The target is an alkyl hydroperoxide reductase protein from Nitrososphaerota, or possibly one domain of it. The site in question is a mostly helical surface bordered by loop residues.

Target sequence: MSAVIGEKVPNFGVSEWVQGAPTNFDQEKDHIVLVEVFQVNCPGCFMHALPEAIEIYNKYKDEGVRVIGIATAFEDFDKNTLDNLKMLAETGEVVGETKSAFQMSGQLQEGNKLPYKIPFPLAIKEF

The binder was a nanobody, which began as: QVQLVESGGGLVQPGGSLRLSCAASGFTFGSNFMSWVRQAPGEGFEWVSSIYYHNLTFDGDSAKGRFTTSRDDAKNTLYLQMSNLQPEDTGVYYCATIENWRRGQPSYSWGQGTQVTVSS

The two are predicted to dock like this:
Amino acid sequence: MSAVIGEKVPNFGVSEWVQGAPTNFDQEKDHIVLVEVFQVNCPGCFMHALPEAIEIYNKYKDEGVRVIGIATAFEDFDKNTLDNLKMLAETGEVVGETKSAFQMSGQLQEGNKLPYKIPFPLAIKEF
Amino acid sequence: QVQLVESGGGLVQPGGSLRLSCAASGFTFGSNFMSWVRQAPGEGFEWVSSIYYHNLTFDGDSAKGRFTTSRDDAKNTLYLQMSNLQPEDTGVYYCATIENWRRGQPSYSWGQGTQVTVSS
């Protein structure tokens, strides 16, 4: 996060929200916010990090804790895309190595979909 | 080294119950997802259920309403409580996890399985 004194605090460094209502640091100032940064093409993100964030969301959402997911790309730029994040959010469909990991474990649902839904807001990182 | 050892299988009559256990070692159990997978005679592998982290569980179609997946992190043990068992549930039940996953080369581990037979 970066901010300039005297200006409105930036929007978590994201360019588009694909799931949930858009938010920013000012709107969340009275809440504990868990920011889960992930890549769409990332087995560990979907096998470990996101399930942990979902459990925290489910347990604490009525106690003032907010969870948001921010999709980024630092590799696999052809798979870590806005279009694939939208597909994930809209249909649950996964791609690449994420798809392969769920396929190998037998968890991949019809249509190459995750066996679970992400219940919190999702946005893509501004670059 | 990941080790997974299933137990608790056996012969049961239709409508009966069994509790399967999976003793795990060689990895950080509490932070890793665990799955139950089964194989009926002459069939491929079928995903039964997964548990993520502490209590986040997802069930395959065959398990919904009849099987409950749980874990005891203090004992490094995964459980599958099966009820209302039917002959179609006969097979070898494996616990499984993915470790050391890498781009393009996930590392998949499972045990040797425990036999469940549902028969009159």

Residues are numbered sequentially along each chain, without an antibody numbering scheme. All structures and binding effects described here were computed, and none was measured. Each variant was made from the running best and compared with it.

## Variant 1: position 103

Swapping arginine 103 to serine in the binder's CDR3 was predicted to enhance affinity. The starting design could not be placed reliably on the target, whereas this variant could. Ser103 made no lasting contact, so its own interactions did not explain the gain. The swap was kept.

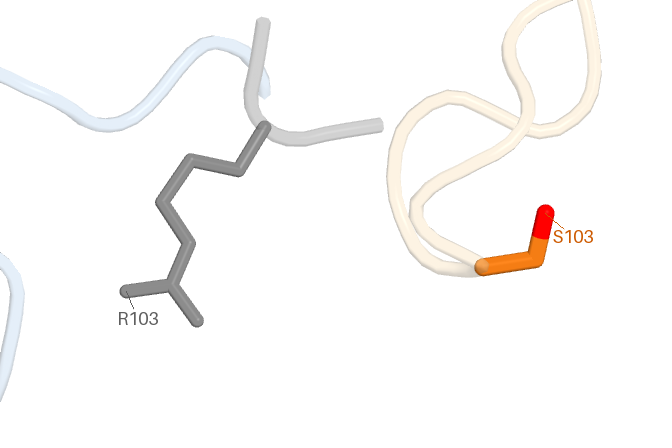
Arginine 103 (gray, old binder overlaid on the new pose) to serine (orange), with no target residue (otherwise blue) near enough to draw. Each close-up shows one of several predicted models, with close polar atoms joined by dashes; the description keeps to bonds found in a majority of the models.

## Variant 2: position 33

Following the swap of phenylalanine 33 to leucine in CDR1, predicted binding was greatly reduced. Phe33 had rested against the target's Met47, Ser105 and Gln107, and with leucine no dependable binding arrangement emerged. The broad aromatic ring probably bridged these residues better than a smaller, branched side chain could. Phe33 stayed.

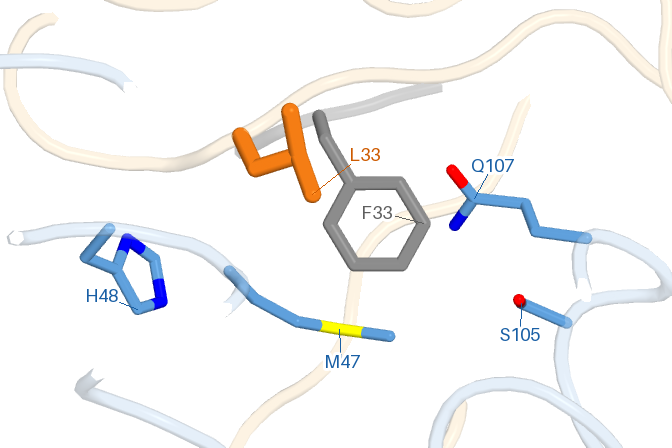
Phenylalanine 33 to leucine, with target Met47, His48, Ser105 and Gln107.

## Variant 3: position 102

Modelled binding improved after arginine 102 was changed to glycine in CDR3. Arginine had only grazed target His48, and glycine made no steady contact. Elsewhere, binder Trp47 gained packing against target Gly106 and binder Trp101 against target Met47, while binder Tyr53 lost a hydrogen bond to the target's His48 backbone. Removing a long, little-used side chain may have let the loop settle differently. Gly102 was carried forward.

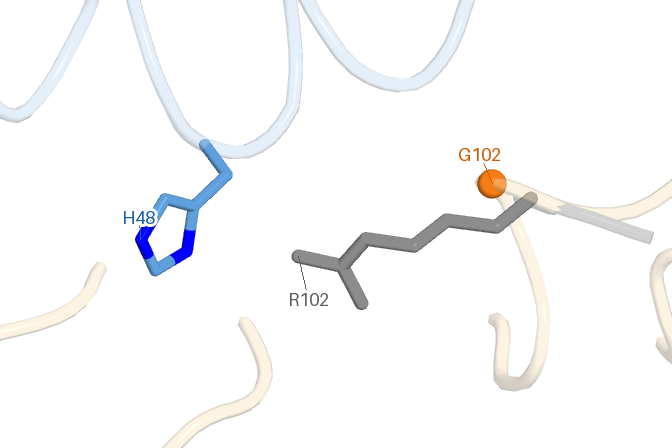
Arginine 102 to glycine, with target His48.

## Variant 4: position 98

The swap of isoleucine 98 to valine in CDR3 was computed to be affinity-reducing. Isoleucine had reached target Met47, Ala101 and Ser105, but valine, one carbon smaller, reached only Met47. Binder Tyr108 picked up target Ser105, while binder Ser35 lost its hydrogen bond to that residue's backbone and its packing against target Gln107. In these surroundings valine apparently filled the space less well, and it was not adopted.

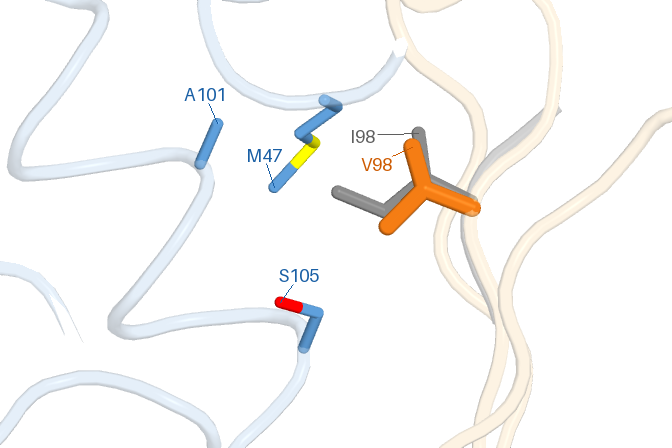
Isoleucine 98 to valine, with target Met47, Ala101 and Ser105.

## Variant 5: positions 50, 56 and 108

Following three swaps, serine 50 to arginine and leucine 56 to tyrosine in CDR2 and tyrosine 108 to arginine in CDR3, predicted binding fell sharply. Ser50 had hydrogen-bonded to target Gln107, Leu56 had lain against target Pro51 and Ile54, and Tyr108 had covered target Ala101 and Met104. The variant had no reliable placement and was dropped. Crowding or added charge may have contributed, but no single swap could be blamed.

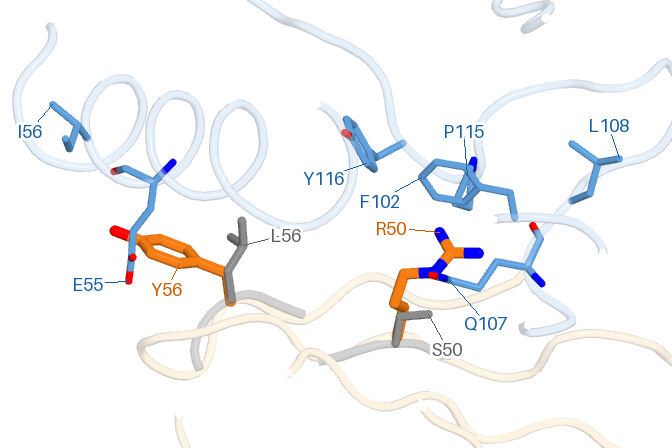
Leucine 56 to tyrosine and serine 50 to arginine, overlaid on the earlier pose, with target residues including Glu55, Gln107, Pro115 and Tyr116.

## Variant 6: position 54

Modelled binding deteriorated greatly after histidine 54 was changed to leucine in CDR2. His54 had packed against target Glu55, and without it the binder's position became uncertain. A polar ring plausibly suits an acidic neighbour better than a hydrocarbon does. His54 was retained.

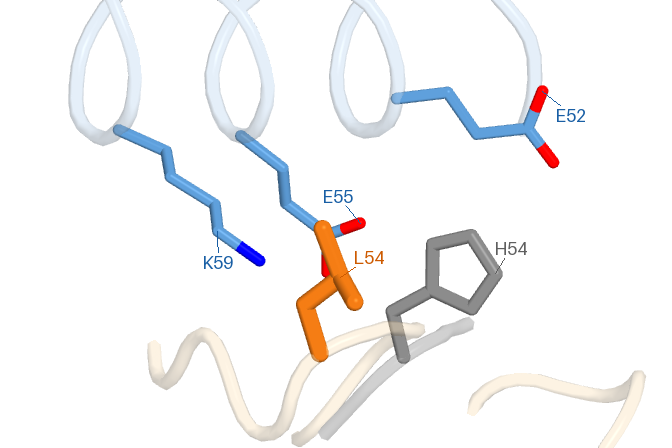
Histidine 54 to leucine, with target Glu52, Glu55 and Lys59.

## Variant 7: position 105

Swapping glutamine 105 to isoleucine in CDR3 was predicted to reduce affinity. Neither residue touched the target consistently, so the contacts left this result unexplained. The binder kept Gln105.

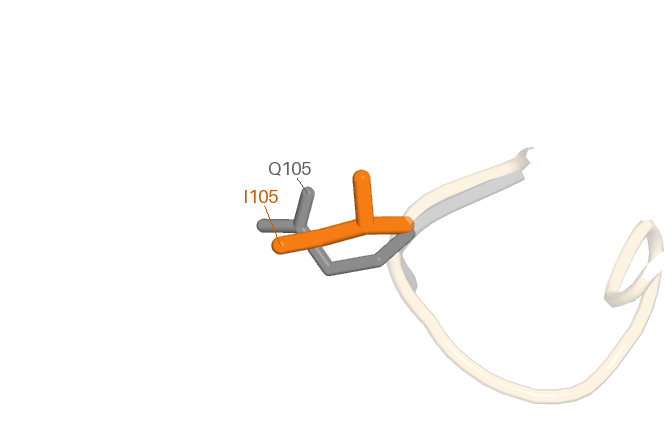
Glutamine 105 to isoleucine, with no target residue close enough to show.

## Variant 8: positions 53, 98 and 100

Following the swaps of tyrosine 53 to proline in CDR2 and of isoleucine 98 to valine and asparagine 100 to valine in CDR3, computed binding was enhanced. Where Asn100 had made no stable contact, Val100 packed against target Pro43, Gly44 and Met47, and its backbone hydrogen-bonded to target His48. Pro53 gave up the tyrosine's contact with His48, and Val98 held target Met47 and Ser105 but not Ala101.

Elsewhere, the binder's Ser31 backbone gained a hydrogen bond to target His48, its Trp110 met target Ser105, and its Trp101 left target Gly44 and Met47. All three swaps were kept, and credit belonged to the set. Val98 had been unfavorable alone, a reminder that such a swap can still appear in a favorable combination.

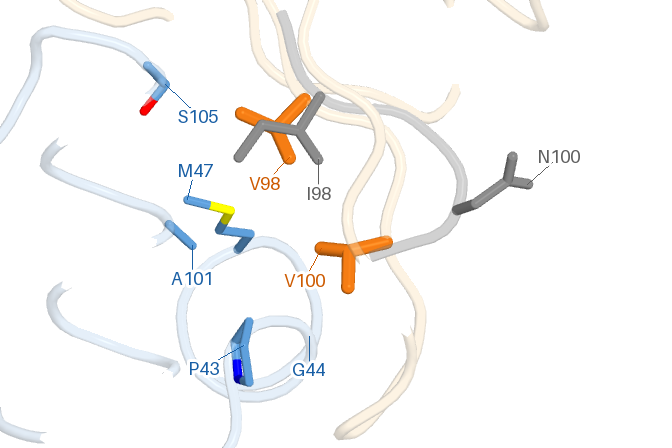
Isoleucine 98 to valine and asparagine 100 to valine, with target Pro43, Gly44, Met47, Ala101 and Ser105.

## Variant 9: position 54

After histidine 54 to leucine was tried on the new running best, predicted binding deteriorated. This time leucine packed against target Glu55, as histidine had. Touching the glutamate was apparently not enough, which again suggested a preference for a polar partner. His54 stayed.

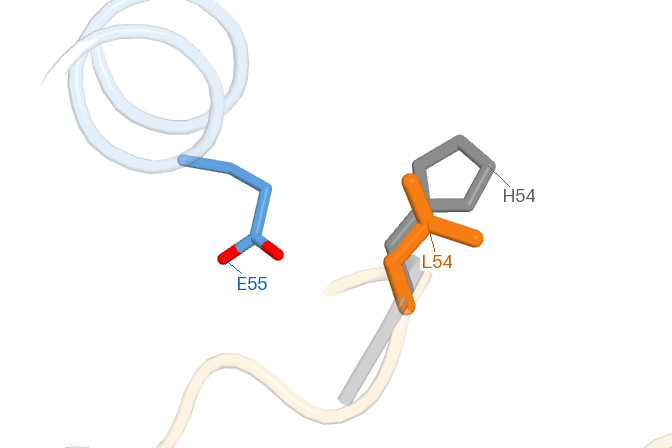
Histidine 54 to leucine, with target Glu55.

## Variant 10: position 100

The swap of valine 100 to threonine was modelled as affinity-reducing. Threonine lost the packing against target Pro43, Gly44 and Met47, and the backbones of binder residues 100 and 31 both lost their hydrogen bonds to target His48. Threonine is shaped like valine but has a hydroxyl in place of one methyl, so this patch probably favors a nonpolar side chain. Val100 was retained.

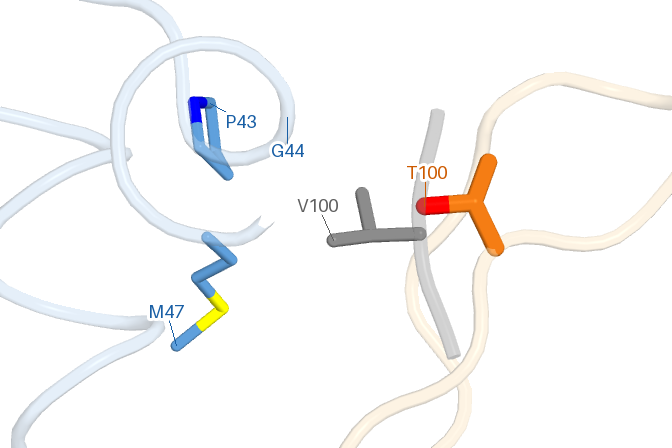
Valine 100 to threonine, with target Pro43, Gly44 and Met47.

## Variant 11: position 50

Following serine 50 to threonine in CDR2, predicted binding was reduced. Threonine kept the hydrogen bond to target Gln107 and added packing against it. Binder His54 also gained a hydrogen bond to target Glu55, but the binder's Ser31 backbone lost its bond to target His48. The extra methyl may have nudged the binder, costing more than the new contacts repaid. Ser50 stayed.

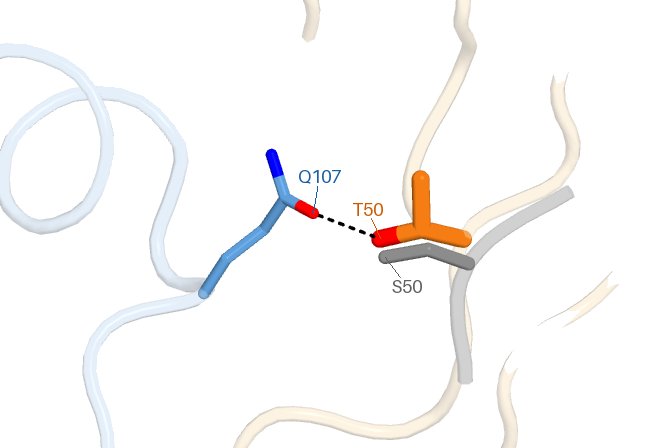
Serine 50 to threonine, with target Gln107.

## Variant 12: position 108

Computed binding deteriorated after tyrosine 108 was changed to phenylalanine in CDR3. Both rings lay against target Ala101 and Met104, so the contacts did not reveal why losing the hydroxyl mattered. The swap was discarded.

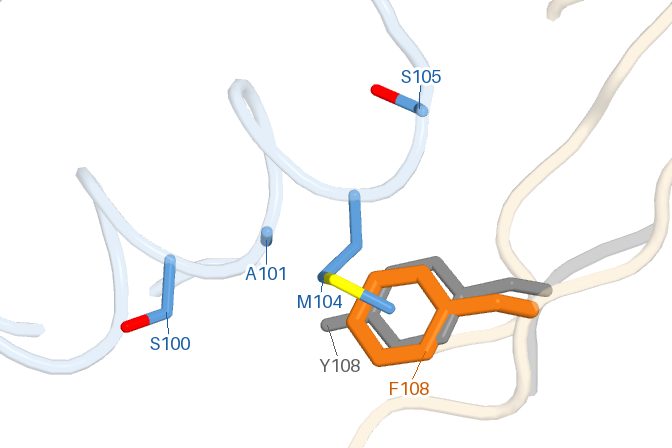
Tyrosine 108 to phenylalanine, with target Ser100, Ala101, Met104 and Ser105.

## Variant 13: positions 54, 101 and 108

Together, histidine 54 to leucine, tryptophan 101 to aspartate and tyrosine 108 to alanine were predicted to be affinity-neutral. Leu54 still touched target Glu55, Asp101 lost the tryptophan's contact with target His48, and Ala108 kept target Met104 but not Ala101. Binder Pro106 gained packing against both of those last two residues. Gains and losses may have cancelled, and the running best was unchanged.

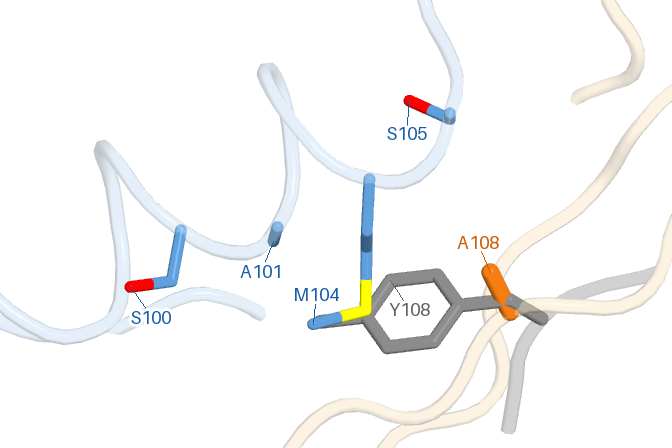
Tyrosine 108 to alanine, with target Ser100, Ala101, Met104 and Ser105.

## Variant 14: position 101

Following tryptophan 101 to serine in CDR3, modelled binding was reduced. The large indole ring had leaned on target His48, whereas serine made no persistent contact, probably because it was too short to reach. Trp101 was kept.

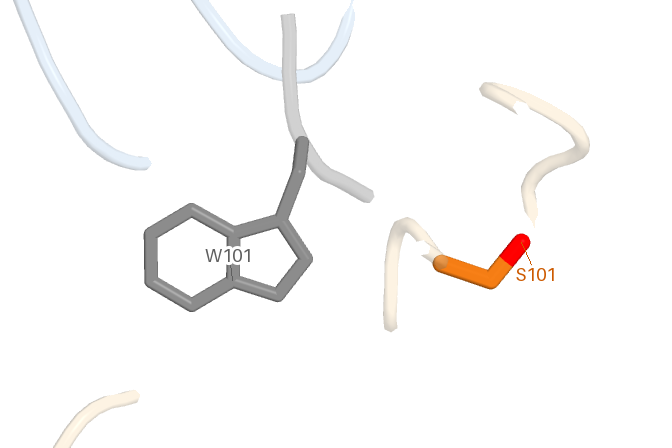
Tryptophan 101 to serine, with the old binder overlaid on the new pose and no target residue near enough to draw.

## Variant 15: position 31

Predicted binding deteriorated after serine 31 was changed to glycine in CDR1. The backbone hydrogen bond to target His48 gave way to a glancing touch. Glycine offers the same backbone groups, but its flexibility may have left them less firmly positioned. Ser31 stayed.

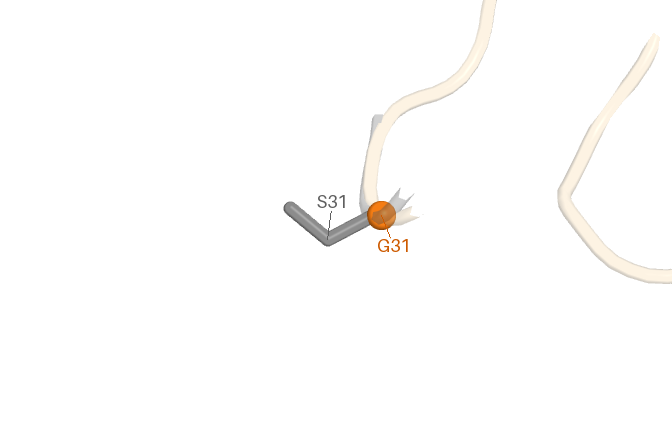
Serine 31 to glycine, with no target residue close enough to show.

## Variant 16: position 108

On its own, tyrosine 108 to alanine was computed to be affinity-enhancing. Alanine gave up target Ala101 but still touched Met104, against which binder Val98 and Pro106 now also packed. Removing the whole ring, unlike removing just its hydroxyl, may have let CDR3 close around the methionine. The result also suggested that the other two swaps in variant 13 had masked this benefit. Ala108 joined the running best.

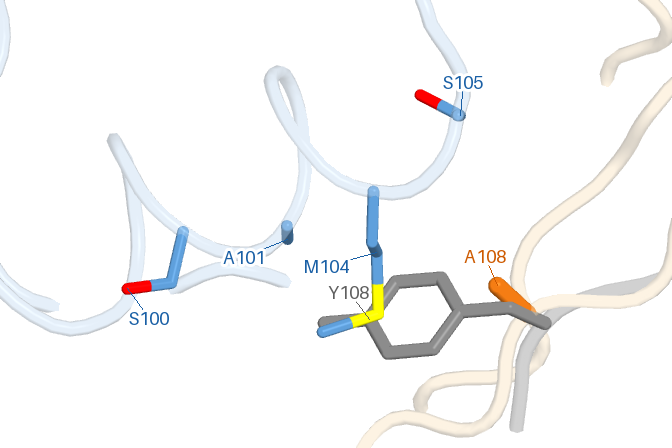
Tyrosine 108 to alanine, beside target Ser100, Ala101, Met104 and Ser105.

## Variant 17: position 31

Following serine 31 to aspartate, predicted binding was essentially unaltered. Aspartate preserved the backbone hydrogen bond to target His48. Taken with the glycine result, this suggested that backbone geometry mattered more here than the side chain's identity. Ser31 was left in place.

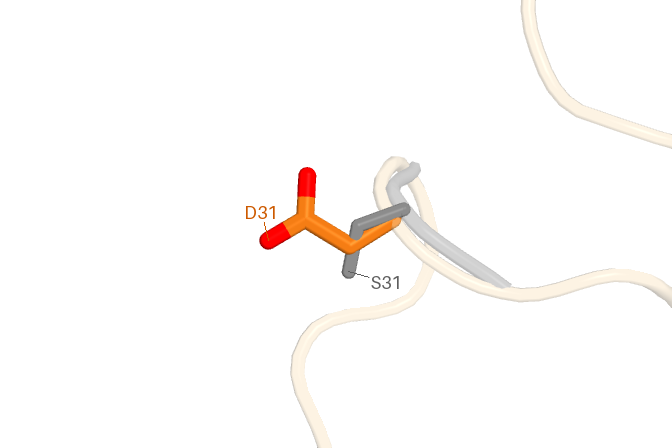
Serine 31 to aspartate, with no target residue near enough to draw.

## The resulting design

The overall best was variant 16, which was predicted to bind far better than the starting design and had a confidently modelled interface. It carried tyrosine 53 to proline, isoleucine 98 to valine, asparagine 100 to valine, arginine 102 to glycine, arginine 103 to serine and tyrosine 108 to alanine.

Final sequence: QVQLVESGGGLVQPGGSLRLSCAASGFTFGSNFMSWVRQAPGEGFEWVSSIYPHNLTFDGDSAKGRFTTSRDDAKNTLYLQMSNLQPEDTGVYYCATVEVWGSGQPSASWGQGTQVTVSS

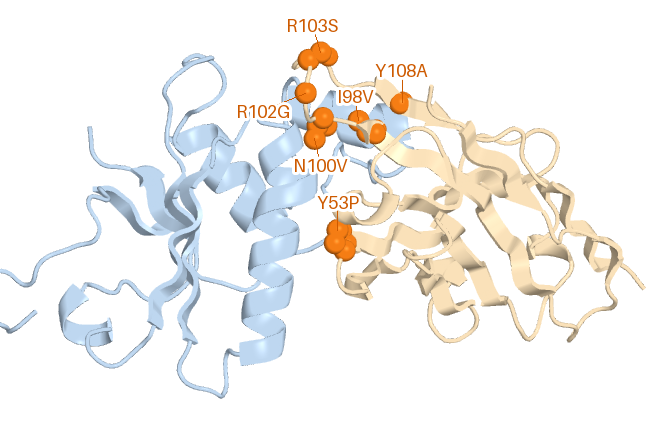
The whole final complex, with the target pale blue, the binder pale orange and side chains that differ from the start as orange spheres.

## What this target wants from a binder

The predictions favored close nonpolar packing around the target's Met47 and Met104. On the binder, that meant an aromatic Phe33 spanning target Met47, Ser105 and Gln107, an aliphatic residue at 98 and a nonpolar Val100 against target Pro43 and Gly44. A small Ala108 appeared to leave room for binder Val98 and Pro106 to reach Met104.

The favored polar features were a small Ser50 hydrogen-bonded to target Gln107, His54 beside target Glu55, and serine or aspartate at 31 with its backbone bonded to target His48.

Other binder residues supported the modelled interface but were never varied alone. Tyr52 met target Met47 and Pro51, Leu56 met target Pro51 and Ile54, and Phe58 met target Tyr116. In the framework, Val37 touched target Gly106, Trp47 covered target Gln107, Gln109 and Pro115, and Trp110 packed against target Ser105 and Gly106 while hydrogen-bonding to the Met104 backbone.

In the binder, the predictions disfavored leucine at 33 or 54, threonine at 50 or 100, glycine at 31, serine in place of Trp101, arginine at 102 or 103, isoleucine at 105 and an aromatic ring at 108.